Student: The target is acyl-CoA synthetase (AMP-forming)/AMP-acid ligase II from Actinomycetes: MLEQGRLRLTTRRSDLILRGGENVYPAEVEGVLAEFPGVRECAVLGVPHPDLGQEVMAVVVASEPISAEAIEAFARERLAYFKVPSRWRITTEPLPRNATDKVVRREVEAMVDRPAGSP

The starting nanobody, numbered sequentially, is: QVQLVESGGGLVQAGGSLRLSCAASGITFDQATNGWYRQAPGKERELVAGISRNRDATYYADSVKGRFTISRDNAKNTVYLQMNSLKPEDTAVYYCAAFGRRRTGKSYWGQGTQVTVSS

Modelled complex:
Amino acid sequence: MLEQGRLRLTTRRSDLILRGGENVYPAEVEGVLAEFPGVRECAVLGVPHPDLGQEVMAVVVASEPISAEAIEAFARERLAYFKVPSRWRITTEPLPRNATDKVVRREVEAMVDRPAGSP
Amino acid sequence: QVQLVESGGGLVQAGGSLRLSCAASGITFDQATNGWYRQAPGKERELVAGISRNRDATYYADSVKGRFTISRDNAKNTVYLQMNSLKPEDTAVYYCAAFGRRRTGKSYWGQGTQVTVSS
């Protein structure tokens, strides 16, 4: 069952980000961000943007505070400019997961709907 | 038990160089991202340099780019910070850190080594 494994994640078009007509794949961006020191996990998603359609947002779970400027600079050296997240939520709280230990994308989306500066 | 031990700090004149070492026991660095952090009196701890698990990506704070180089020798289980063209503003306690497994990752910190740069 291909839908049971990693290939299922690579075939899910529902998480594809369309930023100003450019395709951004969350898994590519997440793989880059995960190599920044102190990142425990992250989720990358598209959020509405009035001019671009979507912009790229990252929710980063870190062992200790990470400067958004620092991790953004790291990403800019490794990703094309349109793939680099322009919005950041950096937290020490784990990403929401279901009973099978999978990240629940709807709940991550709910996190990013809250105003910046919430804990 | 995991131990990180920094060495190589000291007093140096502006323009000089120092090489910091951080030797680990109880963990193998090839499964970790590493960071060098510094903290000057009255300031928050800041990430100065970082290196990815497979050593293919590095990060440097803007204040040290071109002057500092992070590297890791996996055979010696040691991470290094080569600091050139030192400035009084580089005066701080320097800490090495290792960050294991992404989601369940533990953070390991050395006790710190003092670097003092005189004018």

Tutor: Every structure and change in binding here is predicted, not measured.

Student: What does proline in place of the binder's Arg103 do?

Tutor: It ranks higher than the start and becomes the reference, the design we edit and compare against. Arg103, in CDR3, formed a salt bridge with the target's Asp101 but lay near the like charge of its Arg97. Proline keeps a backbone hydrogen bond to the target's Arg40, while the binder's Arg102 gains a salt bridge with the target's Glu41, though it too nears Arg97. Proline may stiffen the loop in a shape that presents Arg102 well.

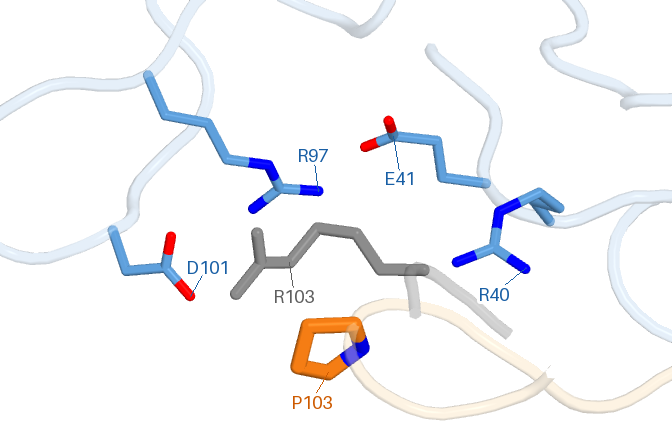
Proline in place of Arg103 near the target's Arg40, Glu41, Arg97 and Asp101, with the old side chain gray, the new one orange and target residues blue. Here and below, any dashes link polar atoms that lie close in one sampled model; some don't hold up in repeat predictions, and the text doesn't count them.

Student: What about leucines in place of both Ser52 and Ala57, in CDR2?

Tutor: Predicted affinity is far lower, and the reference stays. Ser52 rested against the target's Glu35, and Ala57 against its Phe74 and Arg78. The variant has no reliable docked position. Crowding is plausible, but neither leucine can be singled out.

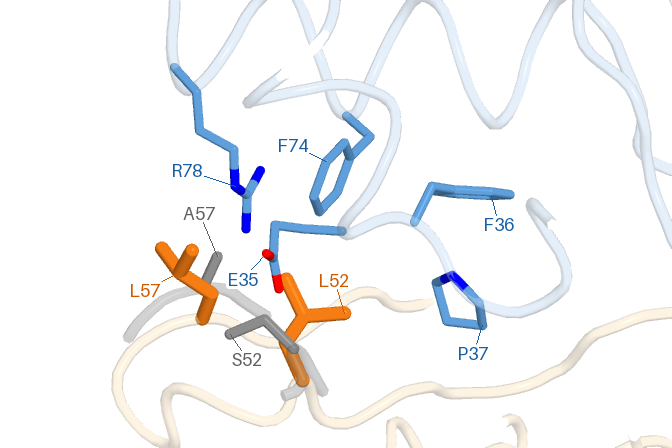
Leucines in place of Ser52 and Ala57, with the target's Glu35, Phe36, Pro37, Phe74 and Arg78.

Student: And asparagines in place of Phe99 and Ser107, in CDR3?

Tutor: That pair scores far below the reference. Phe99 covered the target's Pro37 and Gly38; asparagine hydrogen-bonds to the Gly38 backbone but leaves Pro37. Asn107 loses serine's hydrogen bond to the target's Ser63. The new polar contact may be poor compensation for an aromatic ring on a nonpolar patch, though the edits are not separated.

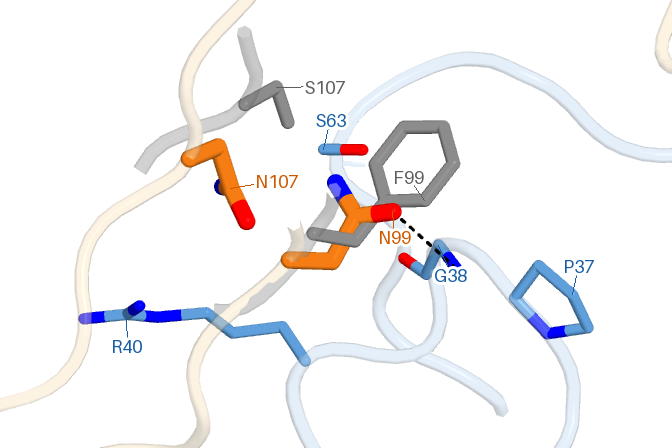
Asparagines in place of Phe99 and Ser107, with the target's Pro37, Gly38, Arg40 and Ser63.

Student: Suppose we put tyrosines in place of Arg102 and Ser107.

Tutor: The design is much less likely to bind, by the model. Arg102 made a backbone hydrogen bond with the target's Arg40 and salt bridges with its Glu41 and Asp101, while Ser107 bonded to its Ser63. No dependable pose remains. Tyrosine lacks the charge for those bridges, but bulk at 107 could also matter.

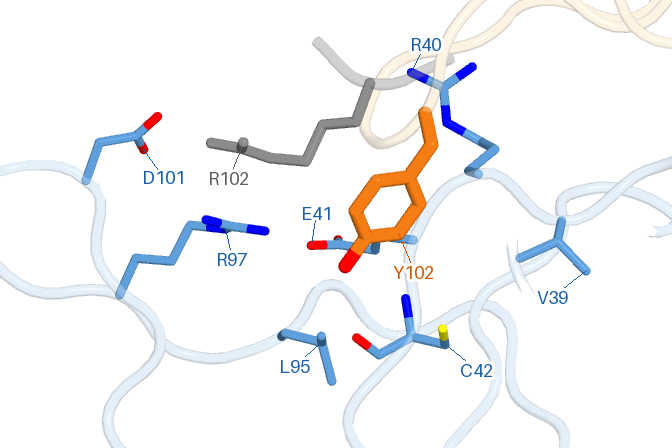
Tyrosine in place of Arg102, laid onto the earlier pose near the target's Arg40, Glu41, Arg97 and Asp101.

Student: How does isoleucine in place of Ser52 fare, with glutamine in place of Tyr59?

Tutor: It is far inferior by the score, and the model cannot place it with confidence. Tyr59, in CDR2, lay against the target's Phe36, Ala70 and Phe74, a hydrophobic patch that should suit a ring better than an amide. Isoleucine also adds bulk beside the target's Glu35, so either edit could be responsible.

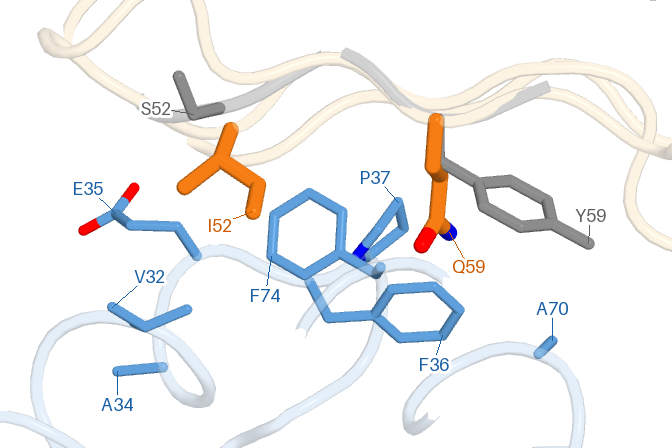
Isoleucine in place of Ser52 and glutamine in place of Tyr59, laid onto the earlier pose by the target's Glu35, Phe36, Ala70 and Phe74.

Student: What happens with proline in place of Thr33, in CDR1?

Tutor: It ranks lower. Both residues touch the target's Glu35, and the binder's Leu47 and Phe99 even gain contacts with the target's Pro37 and Glu64, respectively. The contacts do not explain the drop; proline may strain the backbone here.

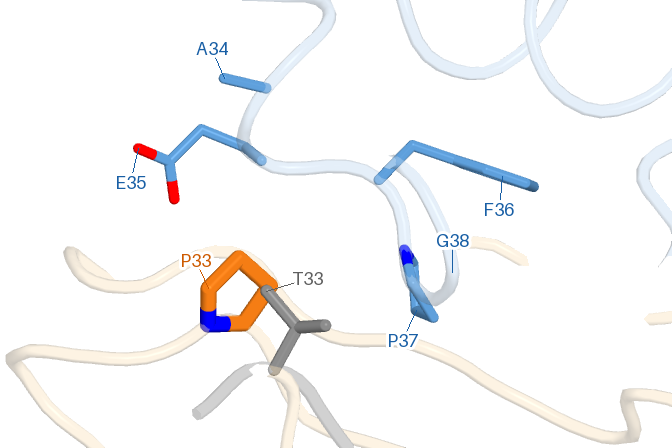
Proline in place of Thr33, with the target's Glu35, Phe36, Pro37 and Gly38.

Student: And alanine in place of Ser107, alone?

Tutor: Predicted affinity is about the same, so we keep the reference and its serine. Alanine loses the hydrogen bond to the target's Ser63 and only grazes it. That bond seems to be worth little, perhaps because water serves those hydroxyls equally well.

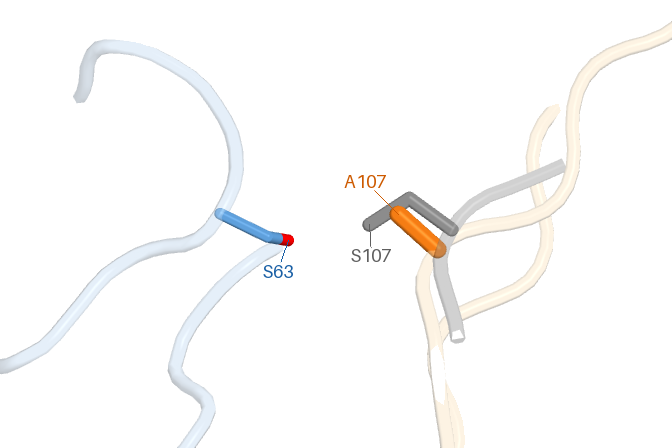
Alanine in place of Ser107, beside the target's Ser63.

Student: What about threonines in place of Asn34 and Ser107?

Tutor: The design scores below the reference. Thr107 keeps the bond to the target's Ser63, and position 34, in CDR1, just brushes the target's Pro37 before and after. The binder's Leu47 gains contact with Pro37. Nothing there accounts for the decline or assigns it to one edit.

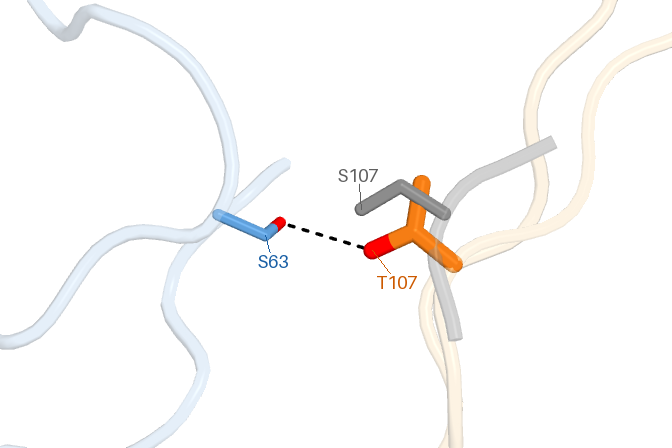
Threonine in place of Ser107, beside the target's Ser63.

Student: Lysine in place of Arg102 keeps the charge. How does that step go?

Tutor: Predicted affinity is much lower. Lysine makes no lasting contact, so the salt bridges to the target's Glu41 and Asp101 vanish, along with the backbone bonds from the binder's positions 102 and 103 to the target's Arg40. Charge alone appears insufficient. Arginine's longer reach and broad guanidinium group probably let it engage both acids.

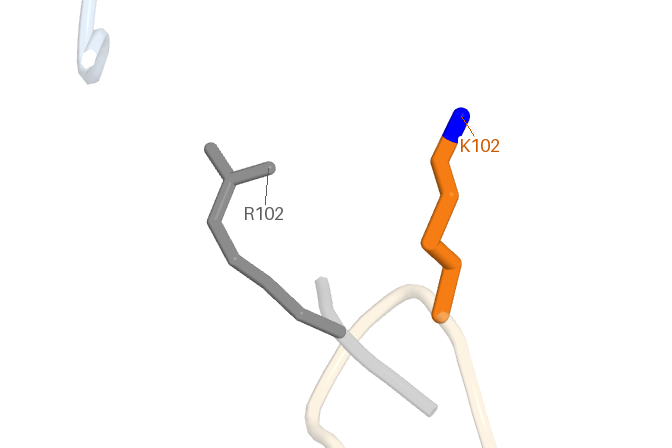
Lysine in place of Arg102, with the old binder laid onto the new pose and no target residue close enough to draw.

Student: And tyrosine in place of Arg53, in CDR2?

Tutor: That ranks far lower. Arg53 held the target's Glu35 through both a salt bridge and a backbone hydrogen bond, whereas tyrosine finds no stable partner. The binder's Thr33 also loses Glu35, and its Ala57 loses the target's Arg78. The charge pair seems to anchor the surrounding contacts.

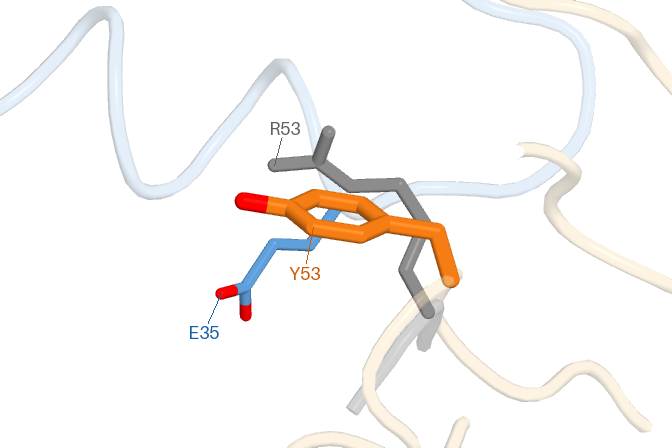
Tyrosine in place of Arg53, with the target's Glu35.

Student: Take proline in place of Thr33, now with methionine in place of Arg101.

Tutor: By the model, it is far less likely to bind, and no convincing pose emerges. The binder's Arg101, in CDR3, formed a salt bridge with the target's Glu35, which Thr33 also touched. Proline alone cost less, so methionine appears to add harm in this setting, possibly by removing that bridge.

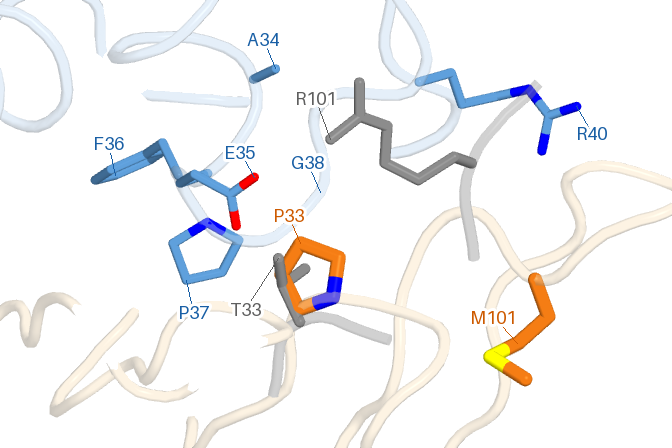
Proline in place of Thr33 and methionine in place of Arg101, laid onto the earlier pose near the target's Glu35, Pro37 and Arg40.

Student: What does tryptophan in place of Ser52 do?

Tutor: It scores far below the reference. Serine fitted against the target's Glu35, but with tryptophan the complex has no trustworthy arrangement. This edit stands alone, so it is more direct evidence that position 52 lacks room for bulk.

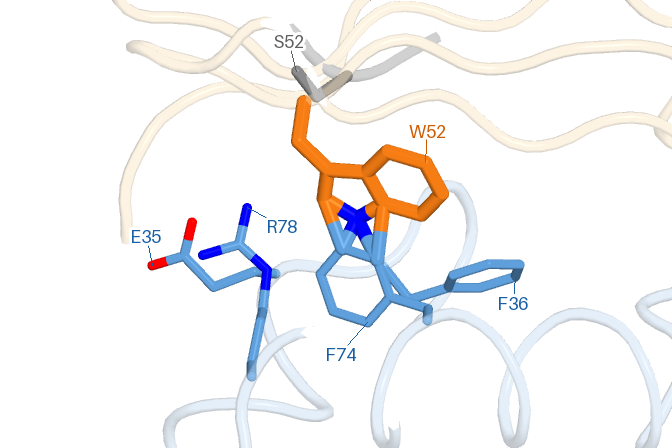
Tryptophan in place of Ser52, with the target's Glu35, Phe36, Phe74 and Arg78.

Student: How about aspartate in place of Asn34, with glycine in place of Ser52?

Tutor: This is superior by the score, and both edits join Pro103 in the new reference. Asp34 still only skims the target's Pro37, and Gly52 hardly meets its Glu35. Nearby, though, the binder's Asn54 gains a backbone hydrogen bond to Glu35, and its Thr33 contacts the target's Phe36 and bonds to the Gly38 backbone. Ala57 gives up the target's Arg78. Removing the serine side chain may let the loops settle closer, but aspartate could share the credit.

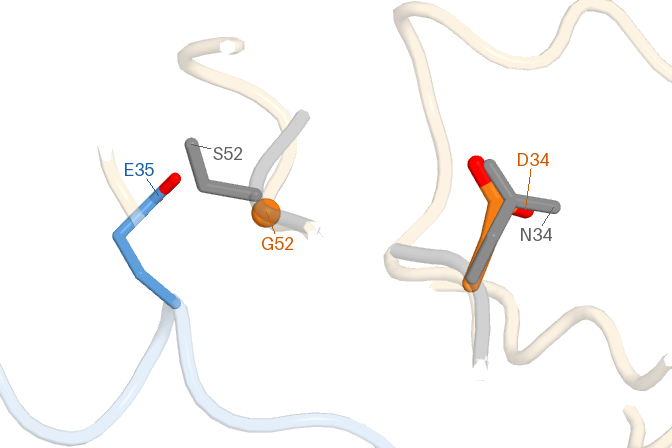
Glycine in place of Ser52 and aspartate in place of Asn34, with the target's Glu35.

Student: What comes of phenylalanine in place of Tyr59 and leucine in place of Phe99?

Tutor: Predicted affinity is lower. Phe59 keeps the target's Phe36, Ala70 and Phe74 and adds Pro37, while Leu99 still covers Pro37 and Gly38. Despite some gains elsewhere, the binder's Leu47 loses Phe36, Ala57 loses Phe74, and Arg102 loses its backbone bond to the target's Arg40. Together these conservative edits seem to shift how the binder sits.

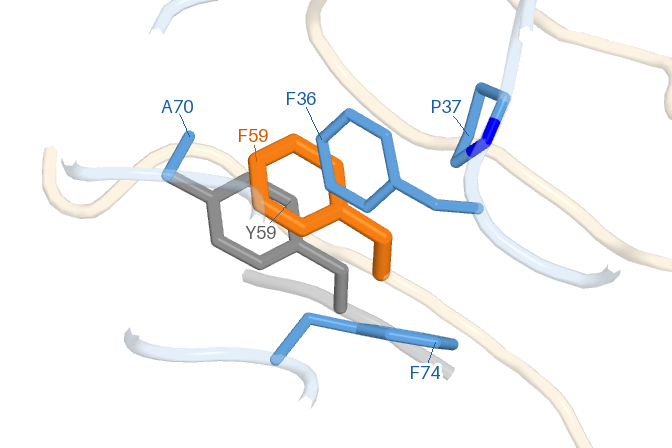
Phenylalanine in place of Tyr59, with the target's Phe36, Pro37, Ala70 and Phe74.

Student: And phenylalanines in place of both Gly52 and Tyr59?

Tutor: The design is much inferior by the score, with no credible pose. Gly52 sat just off the target's Glu35, and Tyr59 on its hydrophobic patch. Since Phe59 reached that patch in the previous step, bulk at 52 is the likelier cause.

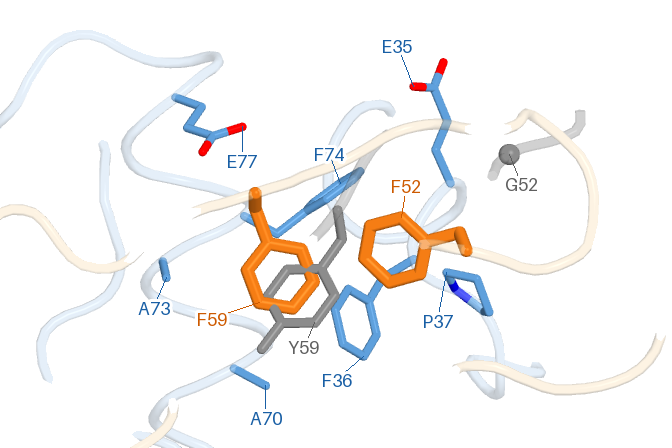
Phenylalanines in place of Gly52 and Tyr59, laid onto the earlier pose near the target's Glu35, Phe36, Ala70 and Phe74.

Student: What about threonine in place of Phe99?

Tutor: It is less likely to bind, by the model. Threonine touches the target's Gly38 but no longer its Pro37. The binder also loses Thr33's bond to Gly38, Ala57's contact with the target's Phe74, and Arg102's backbone bond to its Arg40. The large ring probably supports the fit beyond its own patch.

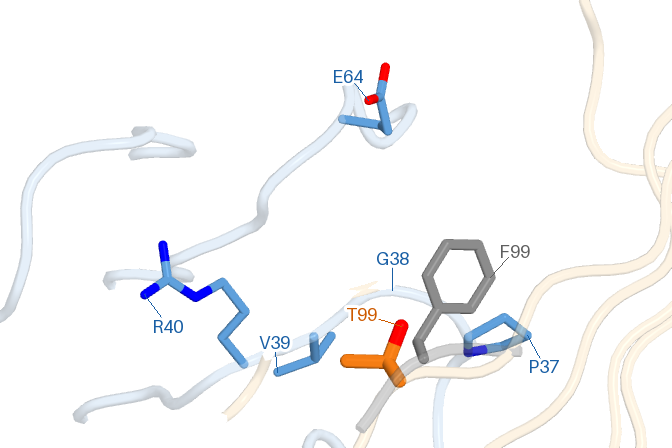
Threonine in place of Phe99, with the target's Pro37, Gly38, Arg40 and Glu64.

Student: Consider threonine in place of Asp34, with glycine in place of Arg101.

Tutor: That scores above the reference and replaces it. Position 34 remains marginal to the target's Pro37. The binder's Arg101 by now only grazes the target's Arg40, without its earlier bridge to Glu35, and glycine grazes it too. The binder's Gly105 gains a backbone hydrogen bond to the target's Ser63. Glycine may let CDR3 adjust, but neither edit is isolated, and Thr34 earlier belonged to a pair that ranked lower.

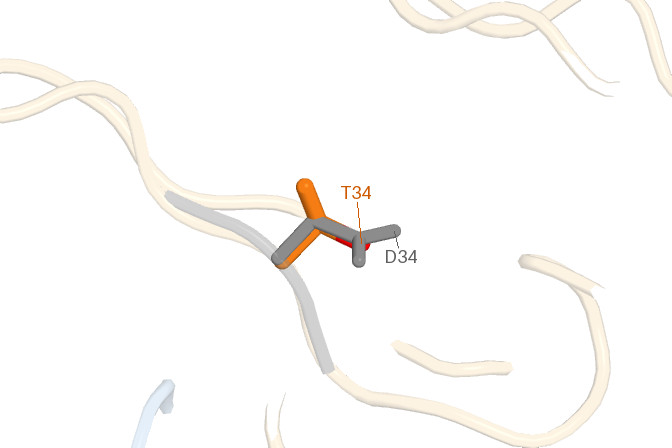
Threonine in place of Asp34, with no target residue close enough to draw.

Student: And alanine in place of Gly50, in CDR2?

Tutor: It ranks far lower, so the reference stands. Gly50 made only glancing contact with the target's Pro37, yet alanine leaves the docking uncertain. There may be no space for even a methyl group, or the backbone may need glycine.

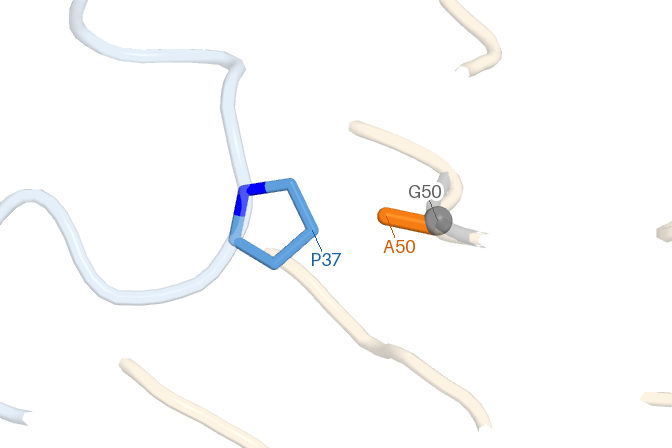
Alanine in place of Gly50, laid onto the earlier pose beside the target's Pro37.

Student: Which design is best overall, and what does this target want?

Tutor: The best carries Thr34, Gly52, Gly101 and Pro103. It ranks far higher than the start, with a confidently predicted interface: QVQLVESGGGLVQAGGSLRLSCAASGITFDQATTGWYRQAPGKERELVAGIGRNRDATYYADSVKGRFTISRDNAKNTVYLQMNSLKPEDTAVYYCAAFGGRPTGKSYWGQGTQVTVSS

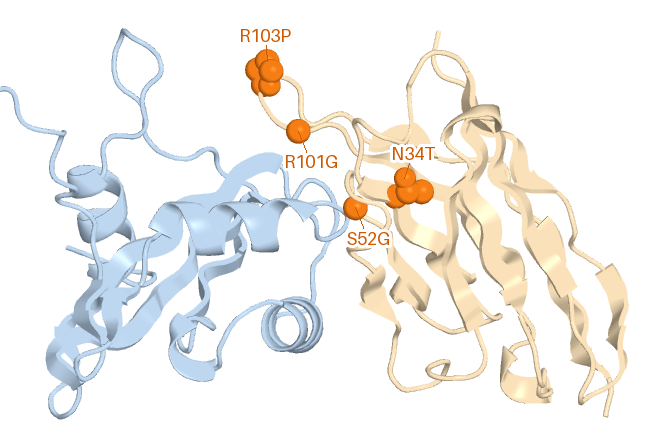
The final complex, with the target pale blue, the binder pale orange and side chains that differ from the start as orange spheres.

Tutor: The predictions favor arginines at binder positions 53 and 102, the first holding the target's Glu35 and the second its Glu41, Asp101 and Arg40 backbone. They favor aromatic cover too: Phe99 over the target's Pro37 and Gly38, and Tyr59 over its Phe36, Ala70 and Phe74, although Tyr59 is never edited alone. Thr33 reaches the target's stretch from Glu35 to Gly38, and the framework residues Arg45, Leu47, Lys65 and Trp109 add contacts whose value is untested.

Around these, the model prefers glycine at 50, very little side chain at 52 and proline at 103, while the hydroxyl at 107 is dispensable. The predictions argue against bulk at 50 or 52, proline at 33, smaller polar residues at 99, and replacing either anchoring arginine, even with lysine at 102.